# Reading a nanobody interface with steroid Delta-isomerase

The target is bacterial steroid Delta-isomerase: MLTMEKTADYVKRWVAAFESKDLDRVLDFYTNDVIFHSPLVARLSHDPSGTVQGKAALRAYVKKGFEVFDHIKFTVLDVLRGVDSIAIHYKGITGTHVVEVLFFDKDGMVRESYVHYSSPE

The starting nanobody, numbered sequentially along its chain, is: ELQLVESGGGLVQAGGSLTVSCAASGFTFGFYVMHWSRQAPGKERELVATINKHGLEFYADTVKGRFTISRDNAKNTLYLQMNSLKPEDTAMYYCARRRSSDSIEFYWGQGTQVTVSG

Folding the sequences together gives this model.
Amino acid sequence: MLTMEKTADYVKRWVAAFESKDLDRVLDFYTNDVIFHSPLVARLSHDPSGTVQGKAALRAYVKKGFEVFDHIKFTVLDVLRGVDSIAIHYKGITGTHVVEVLFFDKDGMVRESYVHYSSPE
Amino acid sequence: ELQLVESGGGLVQAGGSLTVSCAASGFTFGFYVMHWSRQAPGKERELVATINKHGLEFYADTVKGRFTISRDNAKNTLYLQMNSLKPEDTAMYYCARRRSSDSIEFYWGQGTQVTVSG
Repeated sequence: MLTMEKTADYVKRWVAAFESKDLDRVLDFYTNDVIFHSPLVARLSHDPSGTVQGKAALRAYVKKGFEVFDHIKFTVLDVLRGVDSIAIHYKGITGTHVVEVLFFDKDGMVRESYVHYSSPE
Repeated sequence: ELQLVESGGGLVQAGGSLTVSCAASGFTFGFYVMHWSRQAPGKERELVATINKHGLEFYADTVKGRFTISRDNAKNTLYLQMNSLKPEDTAMYYCARRRSSDSIEFYWGQGTQVTVSG
């Protein structure tokens, strides 16, 4: 039974990878069998389930996101810790509030992720 | 080709401190999650601390707050700083890396003995 530490430093590196728009740096956070869930998946891909399975499919999805958005800036507002997960609350690309929950394997690699967006009011 | 060589073990009194090190070679050290494990006499090997390539650290409850894992990727070296040592920390300490990201098998070093007296 292991207790997770240094989540704030981890999130800084995770944010930096996305802001660099370097696909290899981003995908290096994830397991080969990762499952990724986001409402944006339906908009940017052909999969209305909002789910991407596997690192190769995730790479293709992230690449589309990098092509659509010229500037990526995530402003972290809070990081909450779970048992084998963190929830990152940040302002995303369009300034909307995002909560992204990352579930880790035993080595701290992301095996599953869920993205939530604020209401468009 | 792949080598993990632990060093820095020794005899220390209870309440004392010790740092053990692991020199790694034969692979790109900074790409891998690294672990410290230990095996006390008559006990199963247990995972003590983990540091992933993105800065997350994980600790067994028995050592949390007393042990600190760290790495120096420029020197290909993994460290374990052990403070407030107790007799039950007496064990052979092993540097470890998983065989692959999905494997339950590890590459191990030969270990370094830490003995805590008093």

All structures and effects of substitutions here are inferred from computational predictions, not measured.

## F to K at position 58

Can lysine stand in for this CDR2 phenylalanine? The substitution is predicted to weaken binding greatly. In the parent, the best design so far, F58 rests against target L2, M4 and G108. The candidate has no reliable pose, plausibly because a charge suits that nonpolar patch poorly.

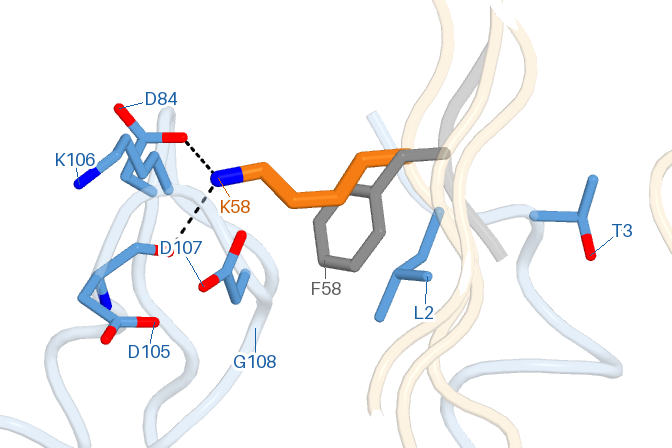
F to K at position 58, with the old side chain gray, the new one orange and target residues, including L2 and G108, blue. Here and below, any dashes link polar atoms that lie close in one sampled model; the text goes by what most predictions agree on, which may be fewer bonds.

## V to T at position 33

What happens when a CDR1 methyl group becomes a hydroxyl? Binding is predicted to weaken sharply. The parent's V33 lies against target D107, while the candidate cannot be placed with confidence. The two side chains are similar in size, so added polarity may be the problem.

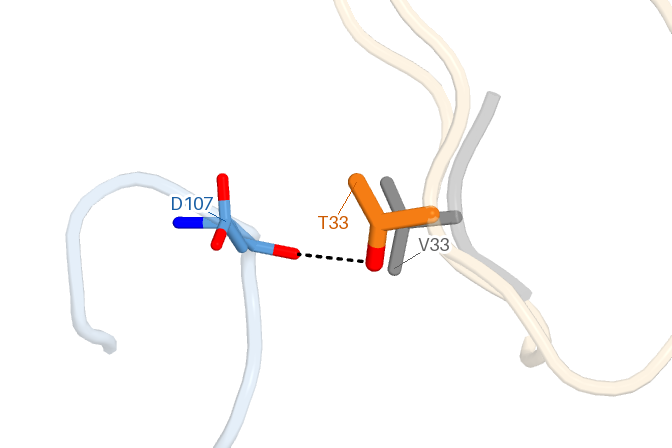
V to T at position 33, beside target D107.

## H to E at position 54

How does glutamate fare in place of this CDR2 histidine? It is predicted to weaken binding severely. The parent's H54 touches target Y10, D28, F29 and M109 and hydrogen-bonds to the D28 backbone. No dependable pose emerges with glutamate, whose charge may repel that aspartate.

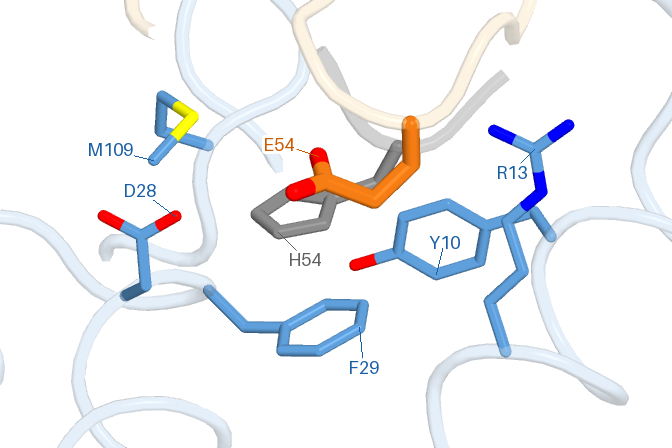
H to E at position 54, laid onto the parent's pose near target Y10, D28 and F29.

## D to T at position 102

Does swapping this CDR3 aspartate for threonine matter? Yes, it is predicted to weaken binding greatly. The parent's D102 has no consistent contact with the target and the candidate's pose is uncertain, so the contacts do not explain the loss.

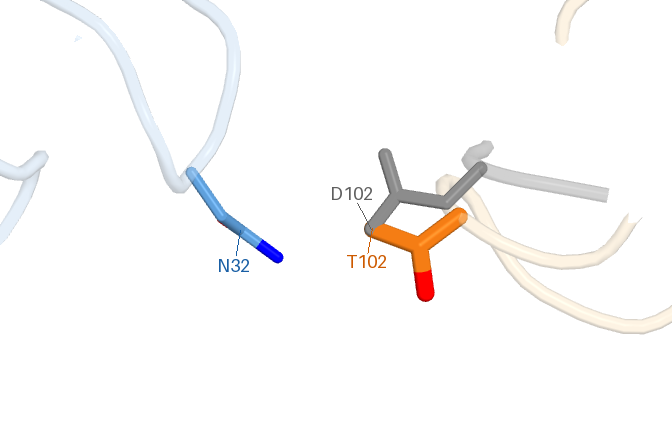
D to T at position 102, with target N32.

## H to R at position 54

What about a positive charge at this CDR2 position? Arginine, too, is predicted to weaken binding severely, leaving no trustworthy pose. Since both charges fare badly, histidine's compact ring probably matters for its fit against target Y10 and F29.

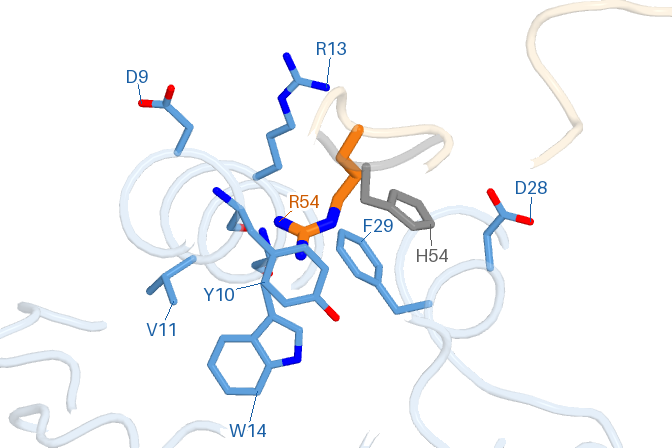
H to R at position 54, laid onto the parent's pose near target Y10, R13 and D28.

## I to D at position 104

What follows when a CDR3 isoleucine becomes aspartate? The substitution is predicted to strengthen binding greatly, and this candidate becomes the parent. Binder I104 had no lasting contact, whereas D104 forms a salt bridge with target K106. Binder R98 now also leans on that lysine, and the new acid may offset their like charges. Binder D102 meanwhile comes near another acid, target D105.

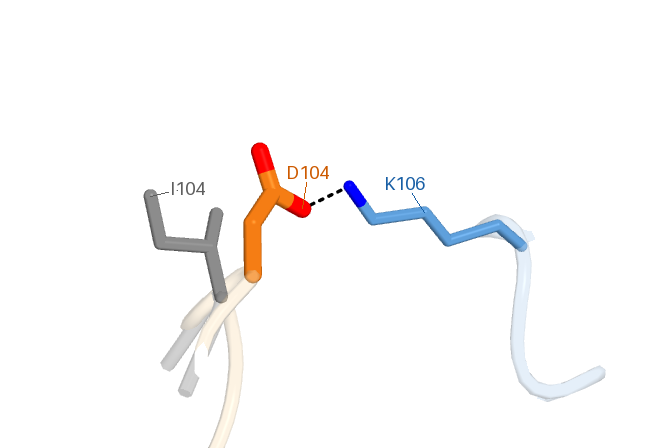
I to D at position 104, with target K106.

## K to R at position 53

Are lysine and arginine interchangeable at this CDR2 site? No, arginine is predicted to weaken binding. It keeps the salt bridge to target D28 and the contact with M109, but trades packing against D28 for a hydrogen bond to its backbone. These small shifts do not clearly explain the loss.

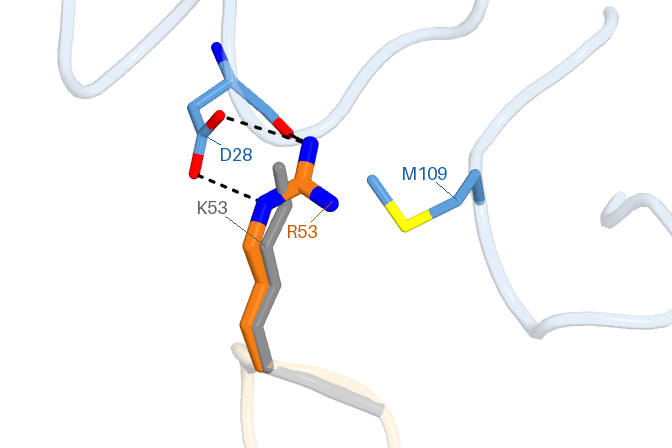
K to R at position 53, with target D28 and M109.

## L to F at position 56

How does an aromatic ring compare with this CDR2 leucine? Binding is predicted to weaken drastically. The parent's L56 nestles among target M4, T7, Y10, F104 and G108. The candidate finds no convincing pose, suggesting that this hydrophobic pocket is selective about shape.

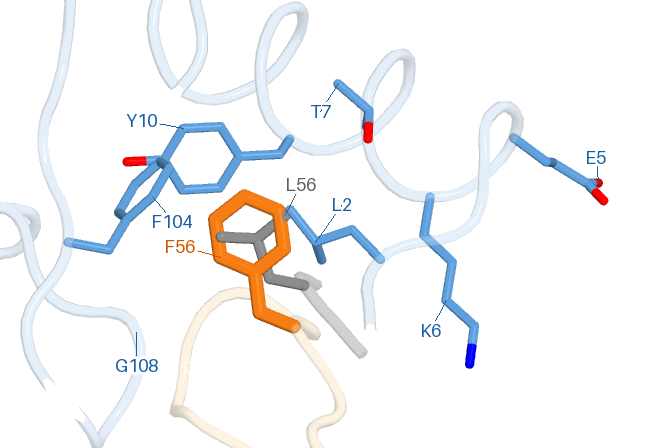
L to F at position 56, near target T7, Y10 and F104.

## N to G at position 52

What if this CDR2 side chain is removed altogether? Predicted binding is about unchanged, and the parent keeps N52. Asparagine hydrogen-bonds to the backbone of target D107 and G108, whereas glycine only grazes D107, and binder H54 loses touch with target M109. Those contacts seem dispensable, or their loss is offset.

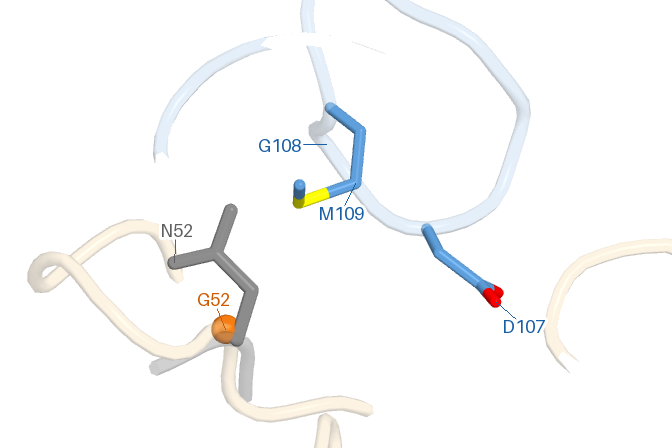
N to G at position 52, with target D107, G108 and M109.

## K to I at position 53

Can a hydrophobic residue replace the CDR2 lysine? Isoleucine is predicted to weaken binding greatly and yields no reliable pose. It cannot reproduce the salt bridge to target D28. As arginine also fell short, both lysine's charge and its slender shape probably count.

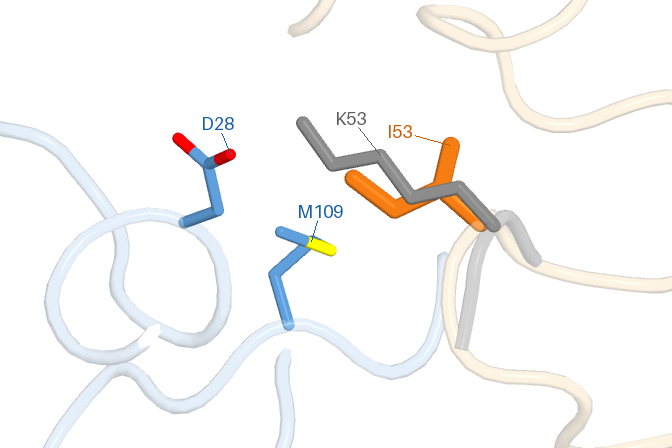
K to I at position 53, with target D28 and M109.

## N to P at position 52

How does CDR2 respond to a proline here? The substitution is predicted to weaken binding sharply, and the pose becomes uncertain. Glycine gave up the hydrogen bonds to target D107 and G108 at little cost, so proline's rigid ring is the likelier cause.

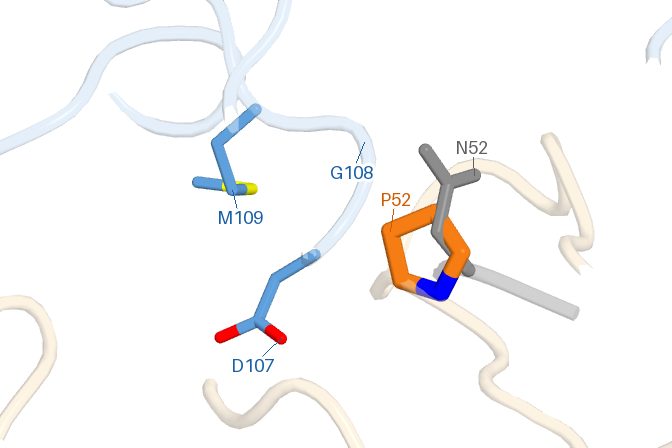
N to P at position 52, with target D107, G108 and M109.

## V to A at position 33

What does trimming the CDR1 valine to alanine do? It is predicted to strengthen binding, and A33 joins D104 in the parent. Alanine still touches target D107, which gains a hydrogen bond from binder H35, perhaps because the smaller residue makes room as threonine could not. Binder N52 loses its bond to target D107 and settles against G108, while binder H54 leaves target M109.

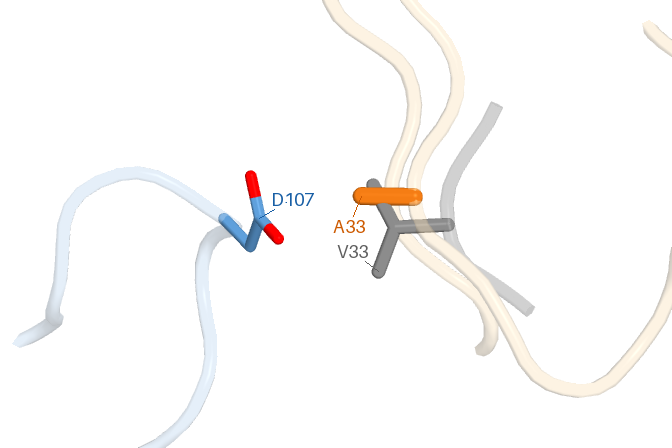
V to A at position 33, beside target D107.

## L to F at position 56, alongside A33

How does the CDR2 phenylalanine fare in this parent? Again it is predicted to weaken binding severely. Leucine sits against target T7, Y10 and F104, while the candidate has no credible pose, consistent with a poor fit for the larger ring.

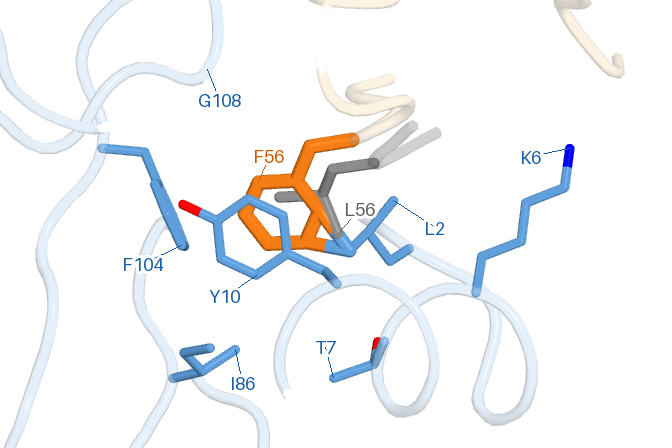
L to F at position 56, near target T7, Y10, I86 and F104.

## N to G at position 52, alongside A33

And what does the CDR2 glycine do in this parent? Now it is predicted to strengthen binding, so G52 is carried forward. Asparagine's packing and hydrogen bond with target G108 give way to a faint touch on D107. The parent already lacks two contacts that glycine previously cost, so a benefit from extra room or backbone freedom may now prevail.

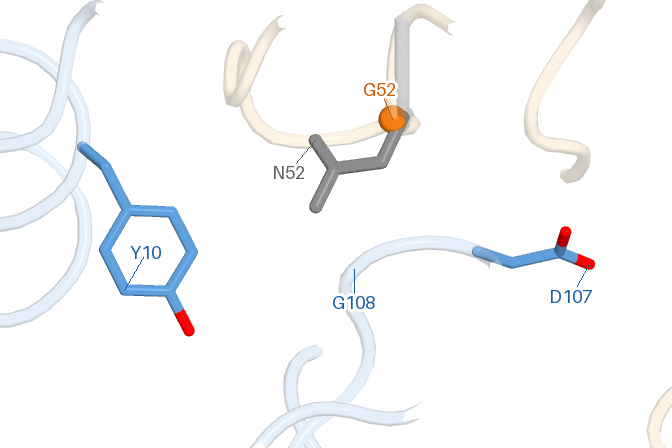
N to G at position 52, with target Y10, D107 and G108.

## R to H at position 98

Can histidine take over from this CDR3 arginine? The exchange is predicted to weaken binding, so R98 stays. Arginine lies against target K106 and D107 and forms a salt bridge with the latter. Histidine still meets K106 but offers D107 only a hydrogen bond, probably a poor substitute for a full charge.

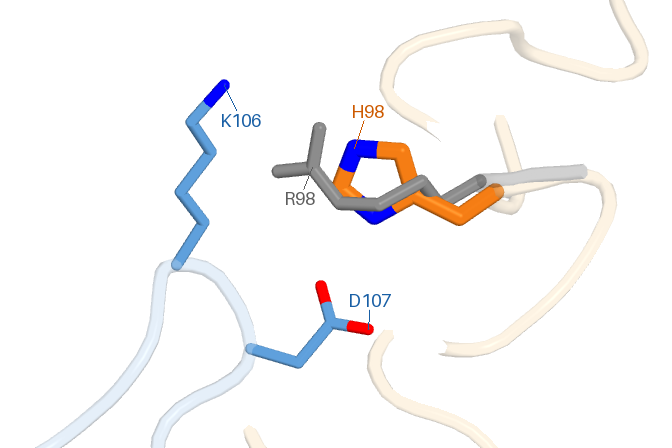
R to H at position 98, with target K106 and D107.

## D to N at position 104

What happens when this CDR3 acid becomes an amide? Predicted binding holds roughly steady, and the parent retains D104. The salt bridge to target K106 dwindles to a glancing contact, so it appears unnecessary in this parent. The earlier gain may have come partly from replacing isoleucine with a small polar residue.

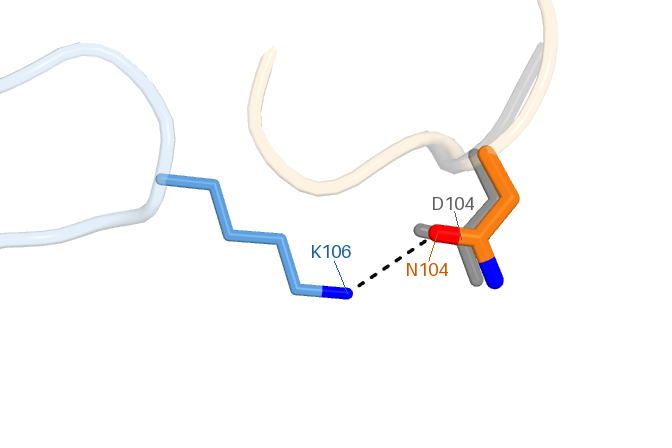
D to N at position 104, with target K106.

## L to F at position 56, alongside A33 and G52

With glycine nearby in CDR2, how does phenylalanine do? It is still predicted to weaken binding greatly. This time the ring is placed, keeping leucine's contacts with target M4, T7, Y10 and F104 and exchanging G108 for I86. Binder E57 even gains a salt bridge with target K6. The contacts alone do not explain the loss, though the bulkier ring may strain the fit.

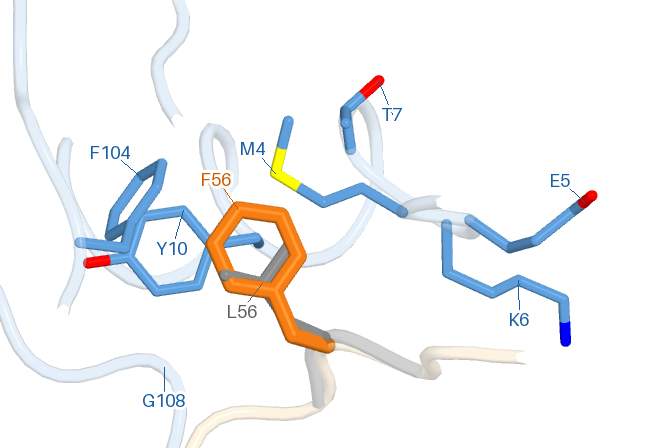
L to F at position 56, near target M4, T7, Y10 and F104.

## G to Y at position 52

What comes of putting tyrosine in place of the CDR2 glycine? Binding is predicted to weaken drastically. Glycine merely brushes target D107, and the candidate has no dependable pose. A site that accepts asparagine and glycine may lack space for so large a ring.

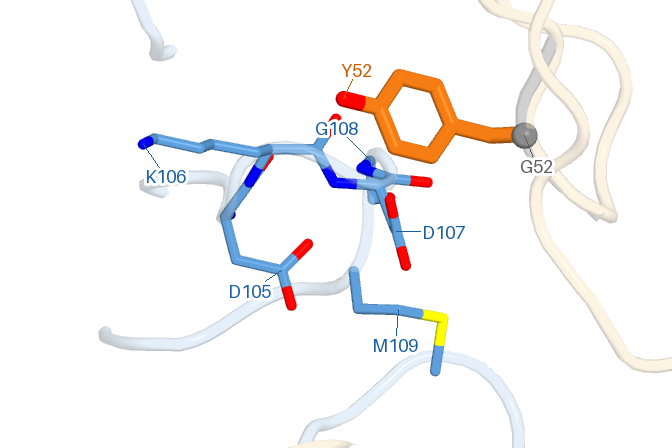
G to Y at position 52, laid onto the parent's pose near target K106, D107 and G108.

## What the target wants from a binder

The best design combines V to A at position 33, N to G at position 52 and I to D at position 104, which together are predicted to strengthen binding greatly over the start.

Its sequence is: ELQLVESGGGLVQAGGSLTVSCAASGFTFGFYAMHWSRQAPGKERELVATIGKHGLEFYADTVKGRFTISRDNAKNTLYLQMNSLKPEDTAMYYCARRRSSDSDEFYWGQGTQVTVSG

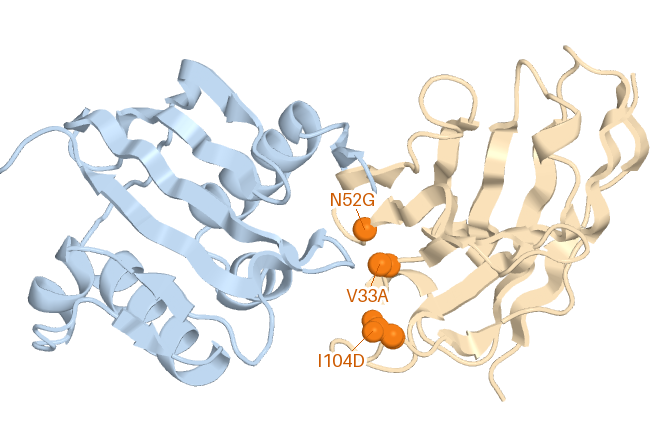
The final complex, with the target pale blue, the binder pale orange and side chains that differ from the start as orange spheres.

The predictions favor an interface centered on CDR2. Binder F58 covers target L2 and M4, binder L56 fills the pocket by target Y10 and F104, and binder H54 and K53 engage target D28 with a compact ring and a slender positive side chain. Binder E57 and Y59 pair backbone to backbone with target E5 and T3, though no candidate tests them.

Around the target's K106 and D107 loop, the predictions favor small binder residues at 33 and 52, with glycine helping only once alanine is present. They also favor arginine at 98 and a small polar residue, aspartate or asparagine, at 104.

They disfavor lysine at binder position 58, glutamate or arginine at 54, arginine or isoleucine at 53, phenylalanine at 56, proline or tyrosine at 52, histidine at 98 and threonine at 33. Aspartate is also preferred to threonine at 102, for reasons the contacts do not reveal.